# Side-chain replacements in an antibody Fv against Kbp

The antibody covers a largely polar face of Kbp, the potassium binding protein of Enterobacteriaceae. Two helical segments present lysines, a tyrosine and a glutamate, with an asparagine-rich loop between them and further loops alongside.

Kbp sequence: MGNIAGISSVDDQVKTTTPAAESQFYTVKSGDTLSAISKQVYGNANLYNKIFEANKPMLKSPEKIYPGQVLRIPEE

Starting Fv: VH: QVQLQESGAGLVKPSETLSLTCGVAGGGGGYVVDSWIRQPPGKGLEWIGEIDDDGDTAYNPSLKSRVTISVDTSKSQFSLKLSSVTAADTAVYYCARQEDRRYRLPGFTYWGQGTLVTVSS VL: DIQMTQSPSILSASVGDRVTITCRASQSISKSLAWYQQKPGKAPTLVIYDASILQSGVPSRFSGTESGTEFTLTISSLQPDDFATYYCQQYYDLPFTFGQGTKLEIK

A model of the two together, with the target as the first chain:
Amino acid sequence: MGNIAGISSVDDQVKTTTPAAESQFYTVKSGDTLSAISKQVYGNANLYNKIFEANKPMLKSPEKIYPGQVLRIPEE
Amino acid sequence: QVQLQESGAGLVKPSETLSLTCGVAGGGGGYVVDSWIRQPPGKGLEWIGEIDDDGDTAYNPSLKSRVTISVDTSKSQFSLKLSSVTAADTAVYYCARQEDRRYRLPGFTYWGQGTLVTVSS
Amino acid sequence: DIQMTQSPSILSASVGDRVTITCRASQSISKSLAWYQQKPGKAPTLVIYDASILQSGVPSRFSGTESGTEFTLTISSLQPDDFATYYCQQYYDLPFTFGQGTKLEIK
């Protein structure tokens, strides 16, 4: 947390929304796909591009994810 | 080969509920997401909403208060109910399917033939 | 909502012409764009997905390219079967949205 009056809100701007979504990370498990991860973390498989884009350049393409990778899960 | 076919009443009175069913034949075991899409005569396409194998839905915000999509996996069917219809809801209604490919759900690979629903007093 | 602006609305062309149809997204949609062909009285059929990947069974004269938020469908040598209305569609974020369509007519 930054400062109180004039400054603690810096983190609030970035992190005051739905708390879980902003700080969420997901460790890829064996057999995972980005669309399956998207369904698990967002309740909707059609949001997988948000995960892909948030994890470039570590992720080179959506199909290339590997067990043990830690993915940042951005806010919807 | 997957085949989708819409069925339901082609004429609906204003303020009543439009109800359609999509039958699916030839579907495999892969993950799919099914949608309803409509096209007013002579106009473009509007996505209404979707449902997946688990029954999880998402709806177009423009229609969300009036839309219910449900699935019956035992019958390989999913359905649309659109309440409180007006003449603006007159359209050809399509069911369509996305199939999971390589960690992606590309656009709609399969479409039903479409059914015209006319809202008329 | 992501708006898809398609142009032109109507394109007149002759058999054998090279034609291009453009679709612009109101924001980045990565490669999550499909092109559909629709003939009168028929359902749309998928032509291109992921911006540039040809759907199975679609002739190789069709191609798709992407530059930033601008997407282009090209038919390298127009055939009689290609006269139809074409729609782009983003599937990057919900709600899914379509372009308004391009009617490709015989000149």

Antibody residues are marked HC (heavy chain) or LC (light chain), and unmarked residues belong to Kbp. Numbering is sequential along each chain. All structures and binding changes here are computed from predicted interfaces, and none is measured. Each variant is built on and compared with the parent sequence, the best design up to that point.

## 1. HC D54Y

HC Asp54, in CDR-H2, lies against Lys39 and forms a salt bridge with it. With tyrosine here, predicted binding is weaker. The variant cannot be placed reliably, but the likely cost is removing a negative charge from the aspartate cluster around that lysine.

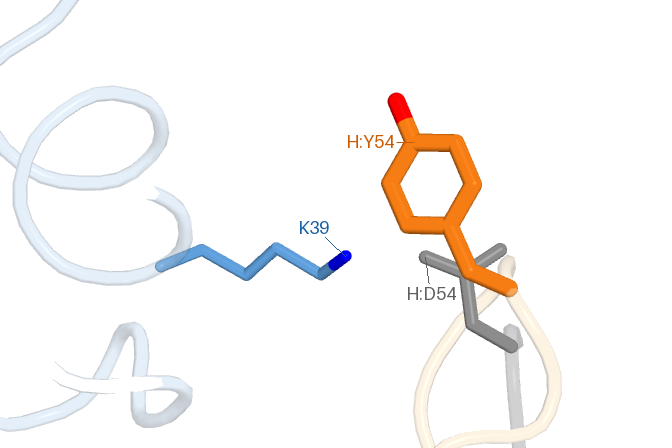
HC D54Y beside Lys39, with the old side chain in gray, the new one in orange and Kbp residues in blue. Throughout, dashed lines are the polar contacts of just the one model drawn; a bond that most other predictions lack is treated as absent in the text.

## 2. HC Y103R + HC R104H

In CDR-H3, HC Tyr103 rests against Glu63, while HC Arg104 touches Tyr48 and Pro62. The calculation favors the double replacement, which becomes the parent sequence.

HC Arg103 hydrogen-bonds to the backbone of Asp32, Glu63 and Ile65 and lies against Thr33 and Glu63. HC His104 meets Tyr48 and Glu63. Arginine's reach and hydrogen-bond donors suit exposed backbone carbonyls, which may explain the gain, though the two replacements are not separated here.

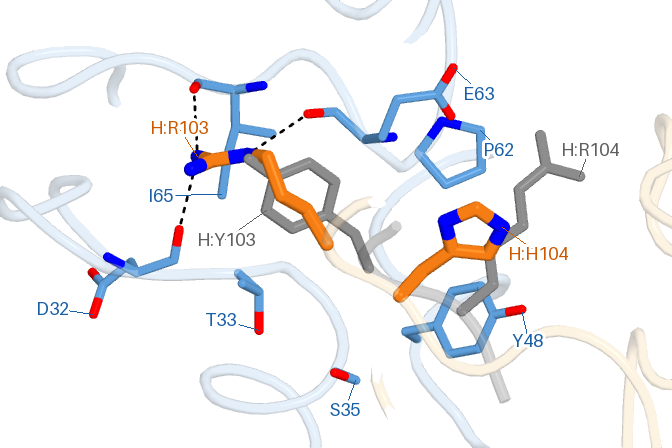
HC Y103R + HC R104H with Asp32, Thr33, Tyr48, Pro62, Glu63 and Ile65.

## 3. HC D52G

HC Asp52 also makes a salt bridge to Lys39. Computed binding goes down when it becomes glycine. No dependable pose emerges, but losing the carboxylate probably matters, and glycine may also loosen the loop.

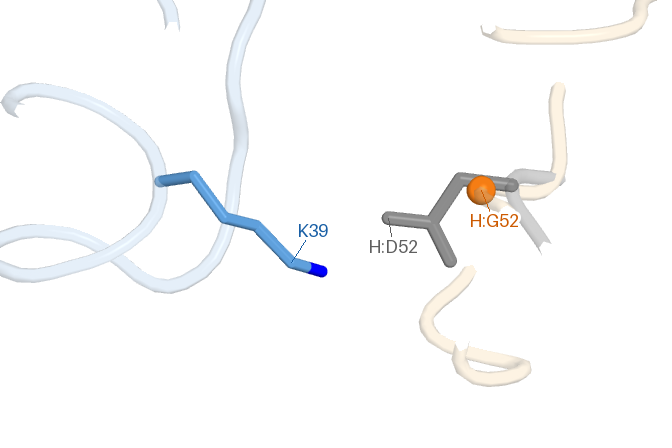
HC D52G beside Lys39.

## 4. LC F96Y

LC Phe96, in CDR-L3, sits against Asn46, and tyrosine adds a hydroxyl to its ring. Predicted affinity falls sharply. The new contacts are uncertain, but there may be no room for the hydroxyl, or no partner for it once buried.

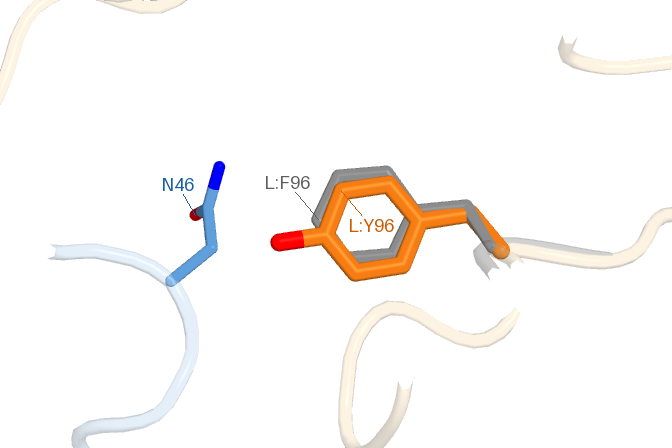
LC F96Y near Asn46, laid onto the pose of the parent sequence.

## 5. HC D52I + LC L94I

This variant puts isoleucine at both HC Asp52, a partner of Lys39, and LC Leu94, which touches Leu47. It is strongly disfavored by the calculation, and its binding geometry is unresolved. Isoleucine cannot form the salt bridge, a plausible cost, but the light-chain replacement may contribute too.

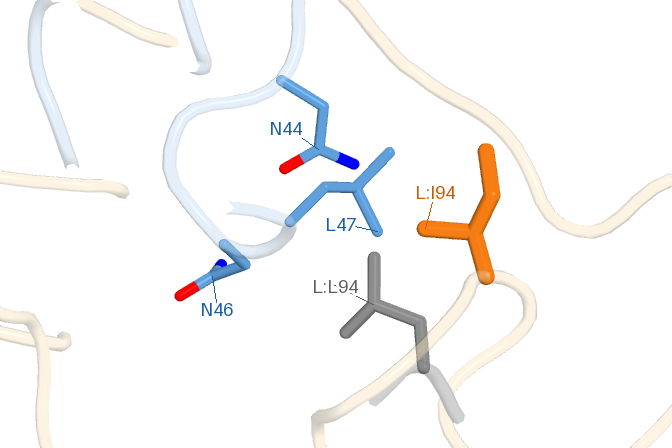
The LC L94I replacement of this pair, with Asn44, Asn46 and Leu47.

## 6. LC Y92K

LC Tyr92 lies across Asn49 and Glu53 on a Kbp helix. Lysine in its place is expected to hurt considerably. Although it could in principle pair with Glu53, there is no trustworthy pose to show that. The broad ring probably covers this patch better than a flexible cation, which nearby Lys50 might also repel.

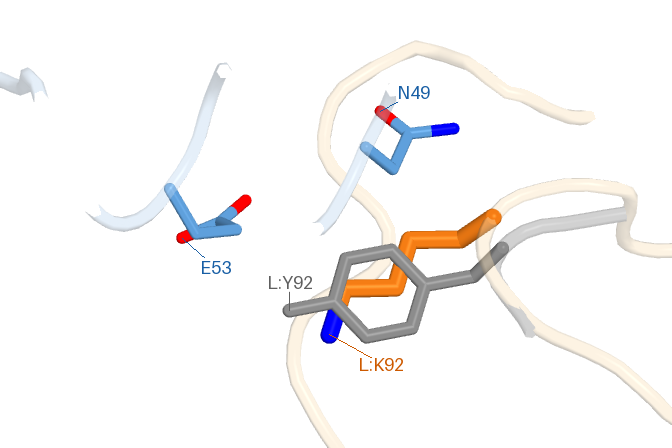
LC Y92K with Asn49 and Glu53.

## 7. HC D52Y + HC L105D

HC Asp52 pairs with Lys39, while HC Leu105 touches Ser35 and Ala45 and hydrogen-bonds through its backbone to Tyr48. With tyrosine and aspartate in these respective positions, predicted binding is much weaker. The complex cannot be modelled with confidence. Losing a salt bridge and putting a charge where leucine was packed could each be costly.

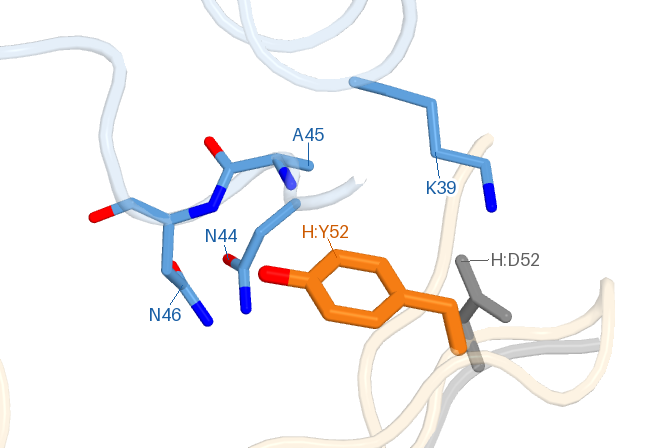
HC D52Y laid onto the pose of the parent sequence, with Lys39, Asn44, Ala45 and Asn46.

## 8. HC L105I

Here HC Leu105, with its contacts to Ser35, Ala45 and Tyr48, changes alone to its isomer. Predicted affinity falls.

HC Ile105 still touches Ser35, but the Ala45 contact and the backbone hydrogen bond to Tyr48 disappear, as does the bond from HC Asp100 to Ser35. Branching closer to the main chain seems to disturb how CDR-H3 sits.

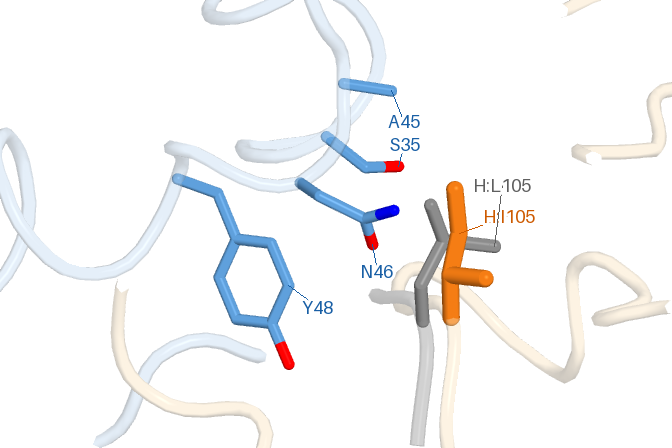
HC L105I among Ser35, Ala45, Asn46 and Tyr48.

## 9. HC D100E

HC Asp100 hydrogen-bonds to Ser35, and glutamate carries the same charge one methylene farther out. Computed binding goes up markedly, and the replacement joins the parent sequence.

HC Glu100 keeps the Ser35 bond and also reaches Thr33, both hydrogen-bonding to it and resting against it. Since the charge is unchanged, the extra reach is the likely benefit.

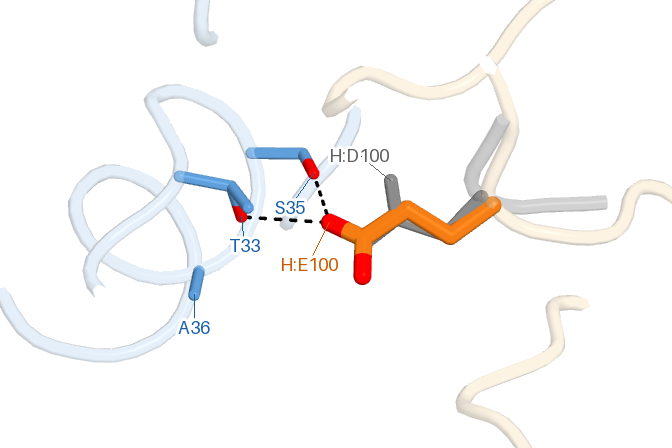
HC D100E with Thr33, Ser35 and Ala36.

## 10. HC R103T

HC Arg103 bonds to the backbone of Asp32, Glu63 and Ile65 and touches Thr33 and Glu63. The calculation strongly disfavors threonine here.

HC Thr103 retains the Glu63 contacts and bonds to Ser35 through its own backbone, but no longer reaches Asp32, Thr33 or Ile65. Neighboring HC Arg102 also loses its salt bridge to Glu63. A short side chain apparently cannot span the two Kbp loops.

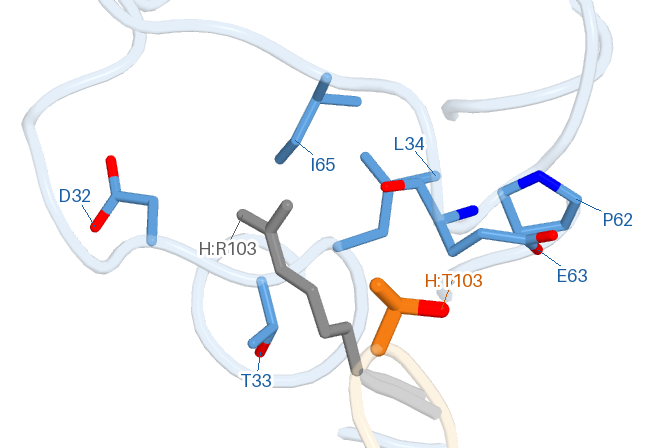
HC R103T with Asp32, Thr33, Leu34, Pro62, Glu63 and Ile65.

## 11. HC V33S + LC F96Q

Two nonpolar neighbors of Asn46 become polar: HC Val33, which only grazes it, and LC Phe96, which sits against it. Predicted affinity falls steeply.

HC Ser33 makes no consistent contact with Kbp, and LC Gln96 just brushes Asn46. LC Ser30 gains contacts with Asn49 and Glu53, but the HC Arg102 salt bridge to Glu63 is lost, along with hydrogen bonds from HC Leu105 to Tyr48 and LC Tyr92 to Glu53. These scattered changes suggest that the whole Fv shifts, through either replacement or both.

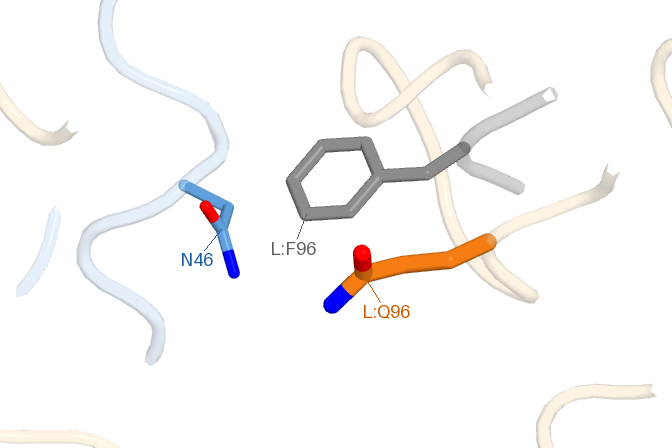
The LC F96Q replacement of this pair, beside Asn46.

## 12. LC L94I

LC Leu94, now touching both Asn46 and Leu47, is replaced on its own. Isoleucine is expected to hurt. It keeps Leu47 but loses Asn46, suggesting that leucine's shape fits this loop better. The same replacement may therefore account for some of the loss in variant 5.

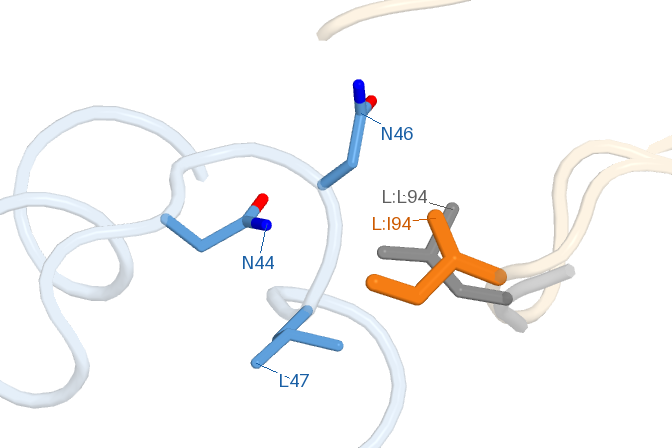
LC L94I with Asn44, Asn46 and Leu47.

## 13. HC Y31V

HC Tyr31, in CDR-H1, leans on Lys39 and Ala45. Predicted binding is stronger with valine, which is carried forward.

HC Val31 touches Ala36 instead, and HC Leu105 gains packing against Tyr48. A compact nonpolar side chain suits alanine's methyl group, and removing the bulky ring may let CDR-H3 settle closer.

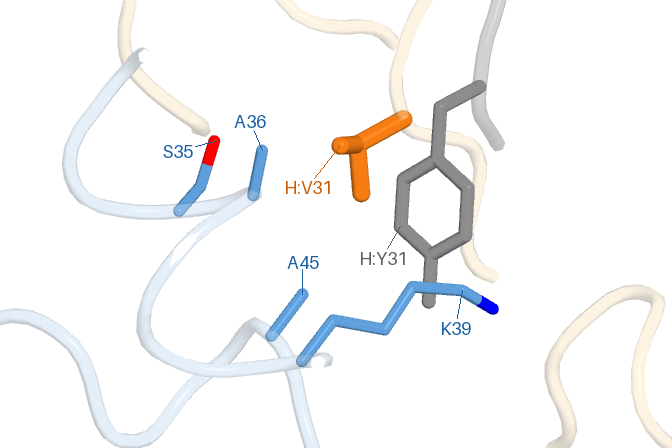
HC Y31V with Ser35, Ala36, Lys39 and Ala45.

## 14. HC P106N + LC F96L

HC Pro106 makes only glancing contact with Tyr48, while LC Phe96 rests against Asn46. Predicted affinity rises with the two replacements, and both enter the parent sequence.

The local contacts do not explain this, since HC Asn106 has no persistent Kbp partner and LC Leu96 scarcely reaches Asn46. Elsewhere, HC His104 gains a hydrogen bond to Tyr48 and HC Asp56 meets Gly43. HC Glu100 trades its Ser35 hydrogen bond for packing, and HC Arg103 loses its bond to Ile65. The loops may be settling differently, but neither replacement can be credited alone.

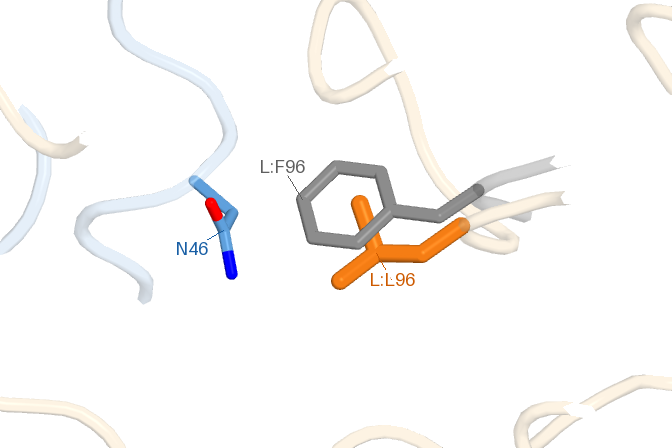
The LC F96L replacement of this pair, beside Asn46.

## 15. HC Q98V + HC H104R

HC Gln98 hydrogen-bonds to Asn46, while HC His104 bonds to Tyr48 and lies against Tyr48 and Pro62. With valine and arginine in their places, computed binding goes down sharply, and no reliable pose results. Valine's side chain cannot hydrogen-bond, and arginine, though present in the starting Fv, may not reproduce histidine's fit at Tyr48. Their separate effects are unknown.

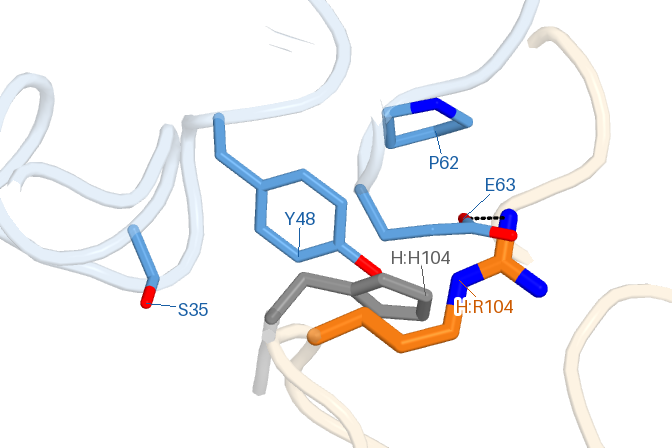
The HC H104R replacement of this pair, with Ser35, Tyr48, Pro62 and Glu63.

## What the predictions favor against Kbp

The best design is variant 14, carrying HC Y31V + HC D100E + HC Y103R + HC R104H + HC P106N + LC F96L. Its interface is confidently modelled, and its predicted binding is much stronger than that of the starting Fv.

Final Fv: VH: QVQLQESGAGLVKPSETLSLTCGVAGGGGGVVVDSWIRQPPGKGLEWIGEIDDDGDTAYNPSLKSRVTISVDTSKSQFSLKLSSVTAADTAVYYCARQEERRRHLNGFTYWGQGTLVTVSS VL: DIQMTQSPSILSASVGDRVTITCRASQSISKSLAWYQQKPGKAPTLVIYDASILQSGVPSRFSGTESGTEFTLTISSLQPDDFATYYCQQYYDLPLTFGQGTKLEIK

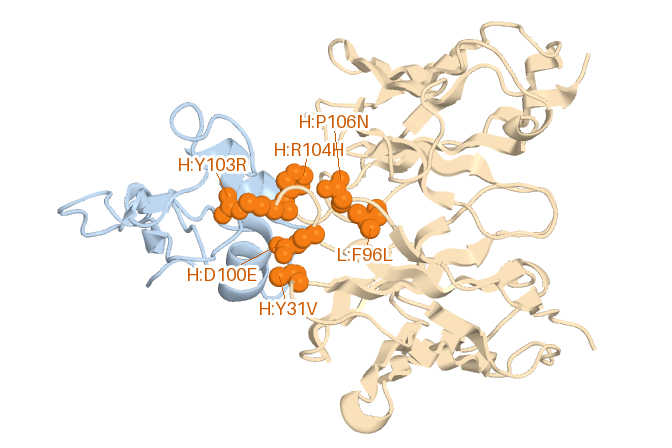
The final complex, with Kbp in pale blue, the Fv in pale orange and side chains that differ from the start as orange spheres.

The predictions favor an acidic CDR-H2 around Lys39, where HC Asp52, HC Asp53 and HC Asp54 form salt bridges. In CDR-H3 they favor reach, with glutamate at HC 100 extending to Thr33 and arginine at HC 103 linking the backbones of Asp32 and Glu63. HC Gln98 and HC His104 supply hydrogen bonds to Asn46 and Tyr48, although neither is tested alone.

For packing, the calculation prefers a compact valine at HC 31, tyrosine at LC 92, and leucine over isoleucine at HC 105 and LC 94. LC 96 appears to suit a nonpolar side chain no larger than phenylalanine, though that evidence comes partly from paired replacements. The changes to avoid, on these predictions, are removing acids near Lys39, shortening HC 103, and putting charged or polar groups at HC 105 or LC 96.